The surface of BppB that this binder covers combines loops, which present an exposed phenylalanine and lysines, with neighbouring strands and helices bearing aromatic and charged side chains. The binder is a 66-residue miniprotein with three helices. All structures and outcomes here are computed predictions, and none comes from an experiment.

Target sequence: MLISEIKQNNRSLRVEIQRWGCYFLCLHYYVSVFKKLEFTVFGINSAYYRFLGLGYIKSNCFIKNPCMILNYYGIRTSVRYESFGYFGAANEFEISEVKITGVNGSHFIATKEQEILYDSLDLKPRGKLFKLISKRIFKLK

Starting binder: MSLSEFKKAYEETANMIILGNLDGMTEEDYKEMMSTLNEAHRRGLLSSRKYSFASSRLKEAWREVQ

Structure prediction before any mutation:
Amino acid sequence: MLISEIKQNNRSLRVEIQRWGCYFLCLHYYVSVFKKLEFTVFGINSAYYRFLGLGYIKSNCFIKNPCMILNYYGIRTSVRYESFGYFGAANEFEISEVKITGVNGSHFIATKEQEILYDSLDLKPRGKLFKLISKRIFKLK
Amino acid sequence: MSLSEFKKAYEETANMIILGNLDGMTEEDYKEMMSTLNEAHRRGLLSSRKYSFASSRLKEAWREVQ
């Protein structure tokens, strides 16, 4: 199963991932693309417990160390904060922060320039309005 | 807590605030992270500009969880 087919409303995901897991899923989206790995929902739940035990996330899916998660899968990166207007270089990829109209909190999606590569909430096909706020730019080492 | 251990905790806290999402934050999470930022600033390990940015971002996230 491709990560692009796994969404936060999947009731077989850990409840913590269903509630707060958008960034965690974006990271695994990029793992699946760069390493050509397939994930089951069970595999994603196992990864949650693994990275919780390694101290890379908290139980509420706070990402304590996103680069160490990627490094577990053999992807070496650094990460930095950039404005919503930044376009990544050839050796960079993006996880973008968005604000959904009428919804408290932030949501995170995988983007390239102005294109959505993966969105765990399917905001666009669901007709939800949102604004790009900022980007987390990962640079390949 | 040693200086080395504190620097590691500060770096992890800064990563969570600046680079991550905070939507699942509890009051305990907020207090711990804010305390870490305040102590890092007091010790001169965090510039006033970076402290203002990180603390504003943390406070905004906390208001949105309420």

At the start, the end of binder helix 1 lies against the target's strands at V79, R80, Y81 and R136. Binder M16, L22, M25, D29 and M33 gather around target F62, while helix 3 reaches target Y81, E97 and K99. Each design is made from the current lead, the best binder so far, which is initially this starting sequence.

E12R seems, in the prediction, to diminish affinity. Binder E12, in helix 1, only grazes target K64, and arginine finds no lasting contact. Putting a positive charge in place of a negative one near a lysine is probably unfavourable even without close contact. E12 stays.

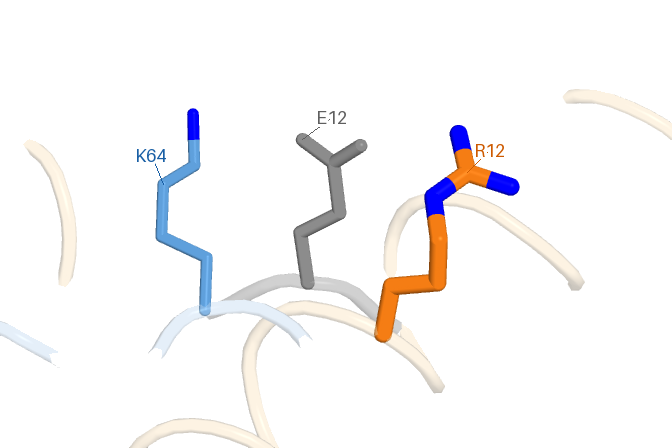
E12R beside target K64, with the old side chain gray, the new one orange and target residues blue. Each close-up shows one of several predicted models, with close polar atoms joined by dashes; the description keeps to bonds found in a majority of the models.

Against the current lead, the L19P variant loses heavily on predicted affinity. Binder L19 ends helix 1, resting against target V79, R80, Y81 and R136 while its backbone hydrogen-bonds to target Y23 and R136. With proline, the binder cannot be placed reliably. Proline has less reach and no amide hydrogen, so it may spoil both the packing and the helical turn. The mutation is dropped.

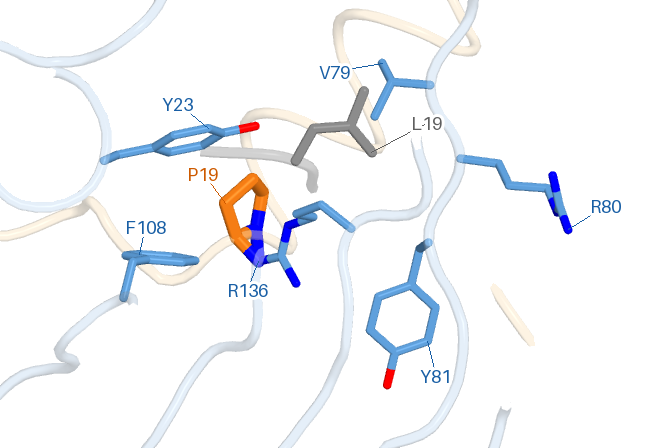
L19P with target Y23, V79, R80, Y81 and R136.

If the binder carries E12R, D23L and G24D, it is expected to bind much less strongly. Besides reversing the charge near target K64, this alters the loop after helix 1, where binder D23 hydrogen-bonds to the backbone of target S106 and the G24 backbone bonds to target N60. Leucine's side chain cannot hydrogen-bond, and aspartate is less conformationally free than glycine. No dependable bound structure emerges, so the causes cannot be separated. The lead is unchanged.

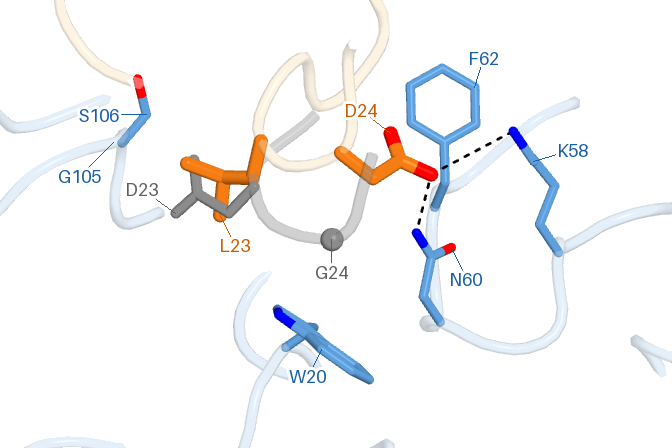
D23L and G24D with target N60, G105 and S106.

According to the prediction, the variant with A14L and D23N binds far better than the current lead. Binder position 14, in helix 1, has no persistent target contact as either residue. In the loop, N23 keeps the contact with target G105 and the hydrogen bond to the S106 backbone, though it packs less against S106. These contacts do not explain the gain. A neutral amide may be easier to withdraw from water, or leucine may stabilize the binder's fold, but neither mutation is tested alone. Both pass into the new lead.

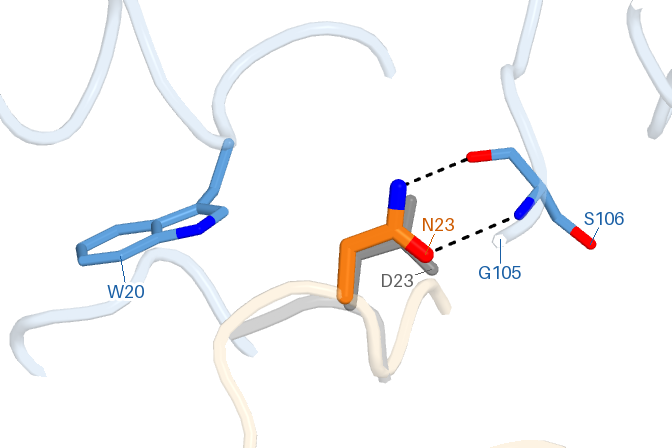
D23N with target W20, G105 and S106.

The binder is altered by N15L, and its modelled grip loosens sharply. Binder N15, in helix 1, lies against target K64 and hydrogen-bonds to its backbone. Leucine touches target N65 instead, and nearby contacts from binder E12 to target K64 and binder M16 to target K58 disappear. The binder's loop gains some packing, but apparently too little to replace a polar anchor. N15 is retained.

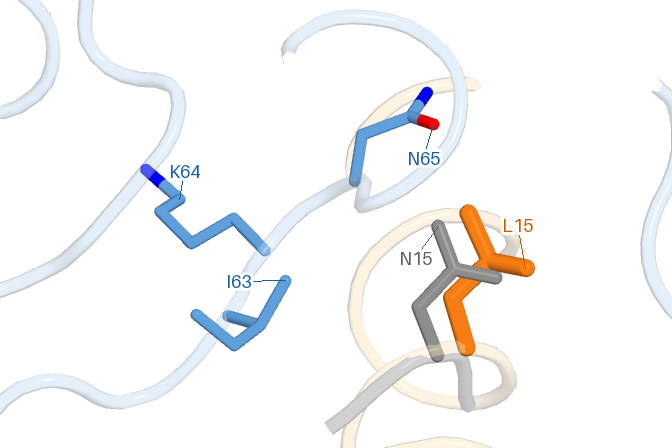
N15L with target I63, K64 and N65.

The computed verdict on N21D with V65L is affinity-reducing. In the binder's loop, D21 keeps asparagine's contact with target F108 and adds target Y23, while position 65 in helix 3 remains off the interface. Binder E12 and M16 again lose their respective contacts with target K64 and K58. A charge among aromatic rings may cost more than the added contact returns, although V65L could contribute. Neither is kept.

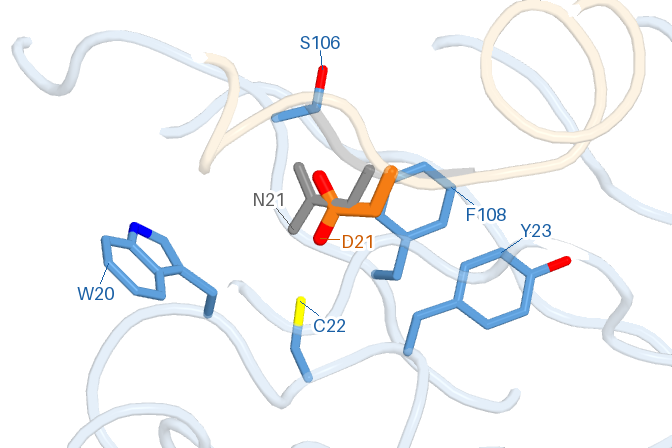
N21D with target W20, Y23 and F108.

L22Q appears to diminish predicted affinity greatly. Leucine and glutamine at this binder loop position both touch target F62, and the only contact lost is between binder E12 and target K64. The likely difference is contact quality, since a polar amide is a poorer cover for a phenyl ring than a hydrocarbon side chain. L22 stays.

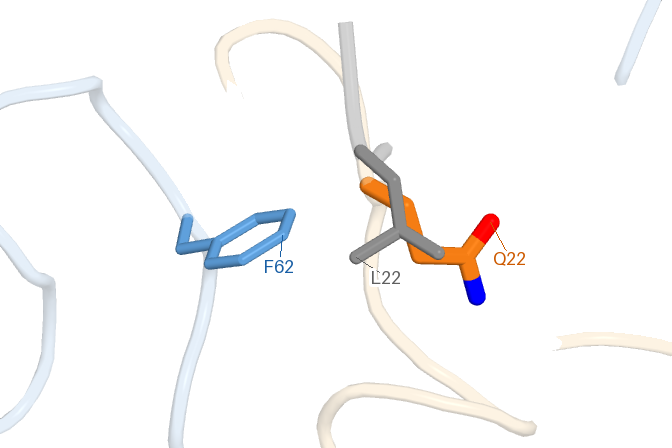
L22Q beside target F62.

Set against the current lead, the design with L19M and M25Q loses by a wide margin on computed affinity. In the lead, binder L19 meets target R80, Y81 and R136, and loop residue M25 meets target F62. The variant has no trustworthy placement. A more flexible side chain at 19 or a more polar one at 25 could be responsible, and both are discarded.

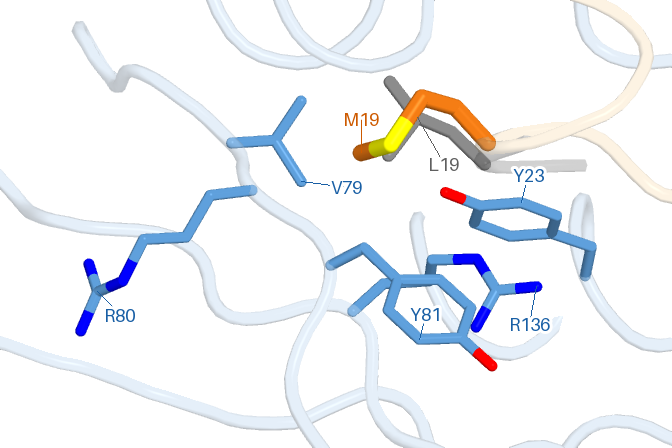
L19M with target Y23, V79, R80, Y81 and R136.

With F53T, the binder is expected to hold the target less strongly. Binder F53 extends from helix 3 to target Y81, whereas threonine makes no stable contact. It is probably too short to replace the packing between aromatic residues, and the lead keeps F53.

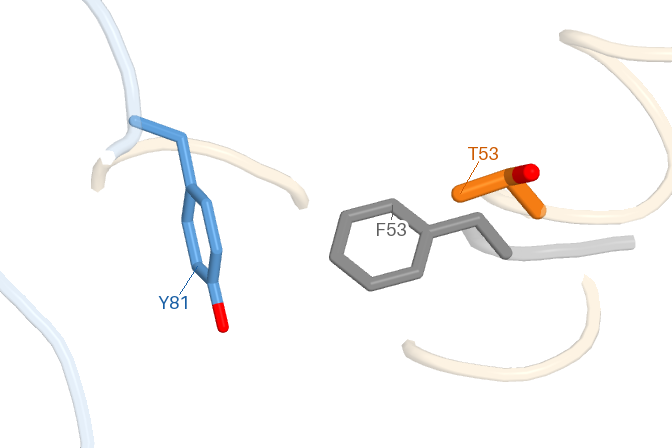
F53T beside target Y81.

The prediction has the D29P variant binding far worse than the current lead. From helix 2, binder D29 forms a salt bridge with target K58, hydrogen-bonds to target N60 and touches target F62. Proline's side chain can supply neither polar interaction and may distort the helix, which would account for the lack of a convincing complex. D29 remains.

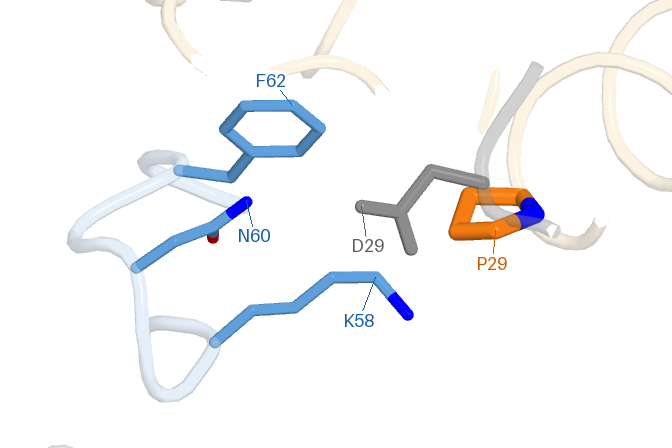
D29P with target K58, N60 and F62.

The mutation I18L is made, and the predicted grip slackens greatly. Binder I18, in helix 1, rests against target Y81. Leucine preserves the backbone hydrogen bond to target R136 but loses that packing, and neighbouring binder L19 loses its own bond to R136. The two side chains are isomers, so the position of the branch appears to matter here. The lead keeps isoleucine.

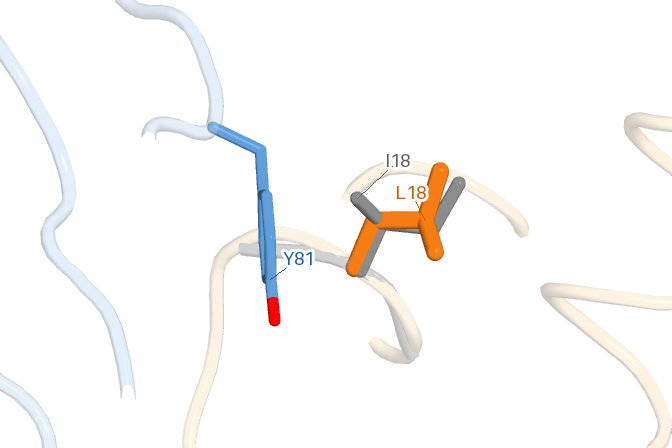
I18L beside target Y81.

Taken together, D29N, R57F and E64F are predicted to be strongly affinity-reducing. Each removes a charge used in a salt bridge: binder D29 pairs with target K58, and binder R57 and E64, in helix 3, pair with target E97 and K99. The variant's position on the target is uncertain. Any relief from removing R57's charge near target R136 seems outweighed, though no single mutation can be blamed. None is adopted.

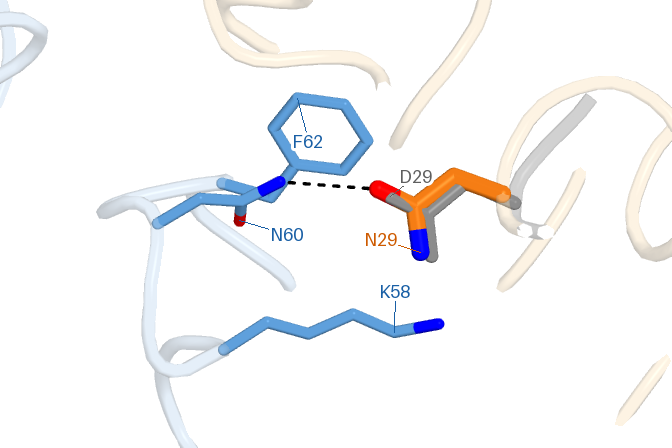
D29N with target K58, N60 and F62.

E12Q seems to cut modelled affinity severely. In the current lead, binder E12 lies against target K64, while glutamine only brushes it. Glutamine has nearly the same shape, so this result, like E12R, suggests that the negative charge matters. The small contact change hardly explains the size of the loss. E12 is kept.

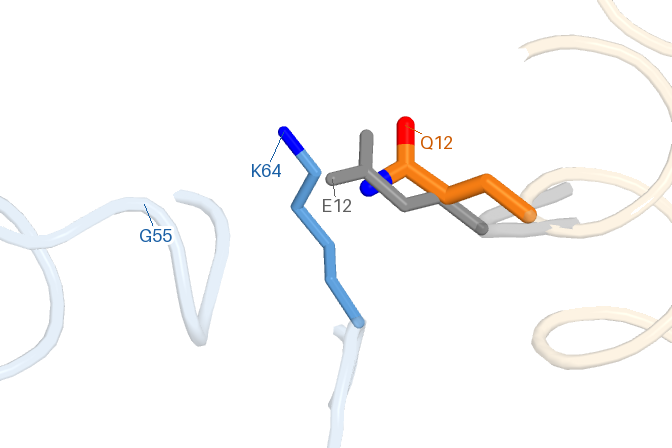
E12Q with target G55 and K64.

Compared with the current lead, the N21P variant wins on predicted affinity. Binder N21 touches only target F108, but proline nestles against target Y23, I63 and F108, although binder L19 gives up its contact with target Y81. A compact nonpolar ring plausibly suits this hydrophobic patch better than asparagine or aspartate, and it may also stiffen the loop. This design becomes the lead.

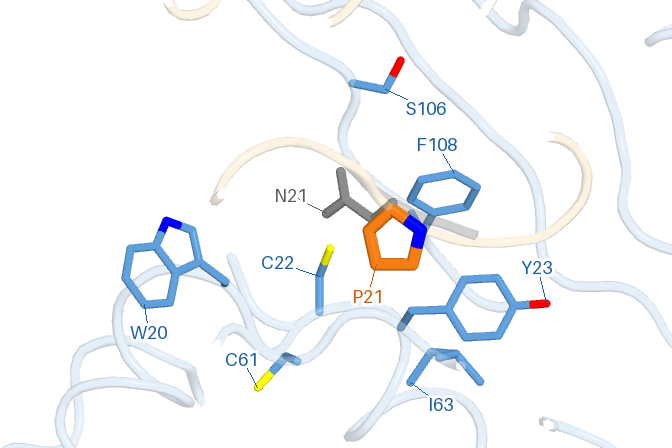
N21P with target Y23, I63 and F108.

If P21A, G24L and E64Q are introduced, binding is expected to be much weaker. Binder A21 retains only target F108, and Q64 loses the salt bridge to target K99 and the hydrogen bond to the target G105 backbone. Binder L24 keeps its backbone bond to target N60 and adds packing against target W20 and F62. At target K64, binder E12 gains a salt bridge while N15 loses its hydrogen bond. The losses presumably outweigh the gains, with each mutation's share unknown, and the lead stands.

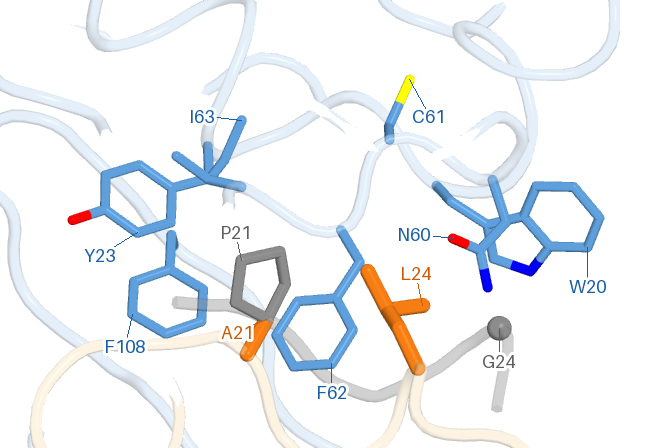
P21A and G24L with target W20, Y23, N60, F62, I63 and F108.

By the prediction, the design with E12A, M16H and L19F binds far worse than the current lead. All lie in binder helix 1, where E12 meets target K64, M16 meets target K58, F62 and K64, and L19 meets target V79, R80 and R136. No reliable complex is obtained. Lost charge, a more polar residue at 16 and crowding at 19 are all possible causes. None of the mutations is carried forward.

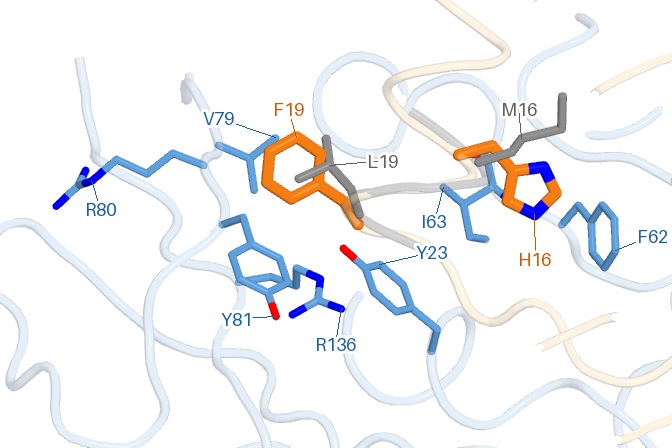
L19F and M16H, laid onto the earlier design's pose, with target F62, V79, R80, Y81 and R136.

The binder is changed by Y10K, I17V and M33L, and its computed grip tightens. Positions 10 and 17 in helix 1 have no lasting target contact before or after, and L33 in helix 2 only skims target F62, where methionine packs against it. Binder N15 gains target P66, while L19 loses its bond to target Y23 and its contact with target R80. The contacts leave the improvement unexplained, though a change in the binder's own packing is possible. All three mutations are kept.

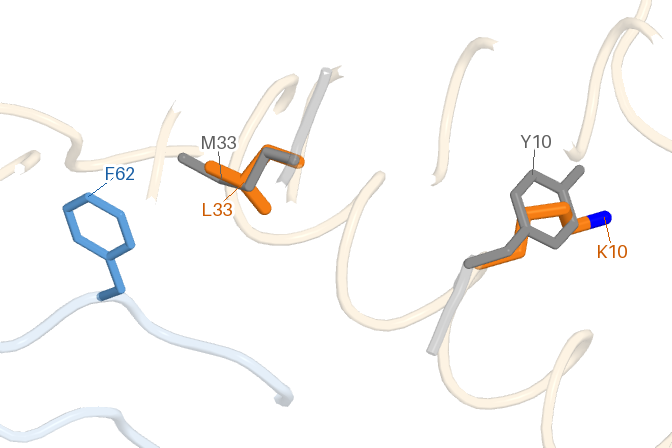
M33L and Y10K, with target F62.

This last design is the best overall, and is predicted to bind far better than the start. It carries Y10K, A14L, I17V, N21P, D23N and M33L.

Final binder: MSLSEFKKAKEETLNMVILGPLNGMTEEDYKELMSTLNEAHRRGLLSSRKYSFASSRLKEAWREVQ

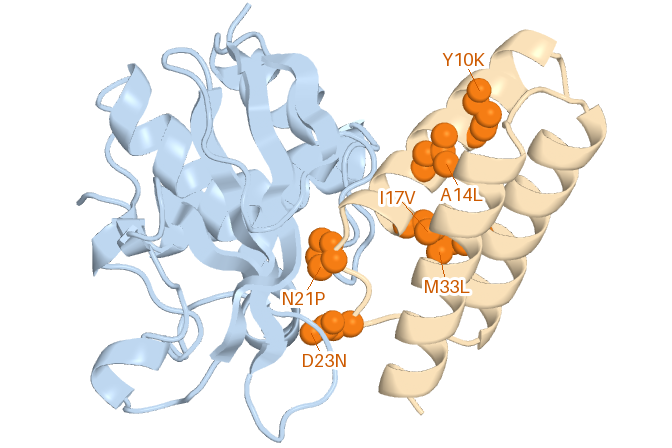
The final complex, with the target pale blue, the binder pale orange and side chains that differ from the start as orange spheres.

The predictions favor a binder that covers BppB's aromatic residues with well-fitted nonpolar side chains. Binder M16, L22 and M25 surround target F62, and proline at 21 fits against target Y23, I63 and F108. On the strands, target Y81 is best served by isoleucine at binder position 18 and a large residue such as phenylalanine at 53, with leucine at 19 against target V79 and R136.

Around that core, they favor matched polar partners: glutamate at binder position 12 and asparagine at 15 for target K64, asparagine at 23 for the target S106 backbone, and aspartate at 29 for target K58 and N60. Binder G24 and the salt bridges from R57 and E64 are also worth keeping, although the evidence comes only from combined mutations. The changes to avoid, on these predictions, are polar or charged substitutions against the aromatic patches, loss of the acids facing target lysines, proline at helical positions 19 and 29, and even conservative reshaping at position 18.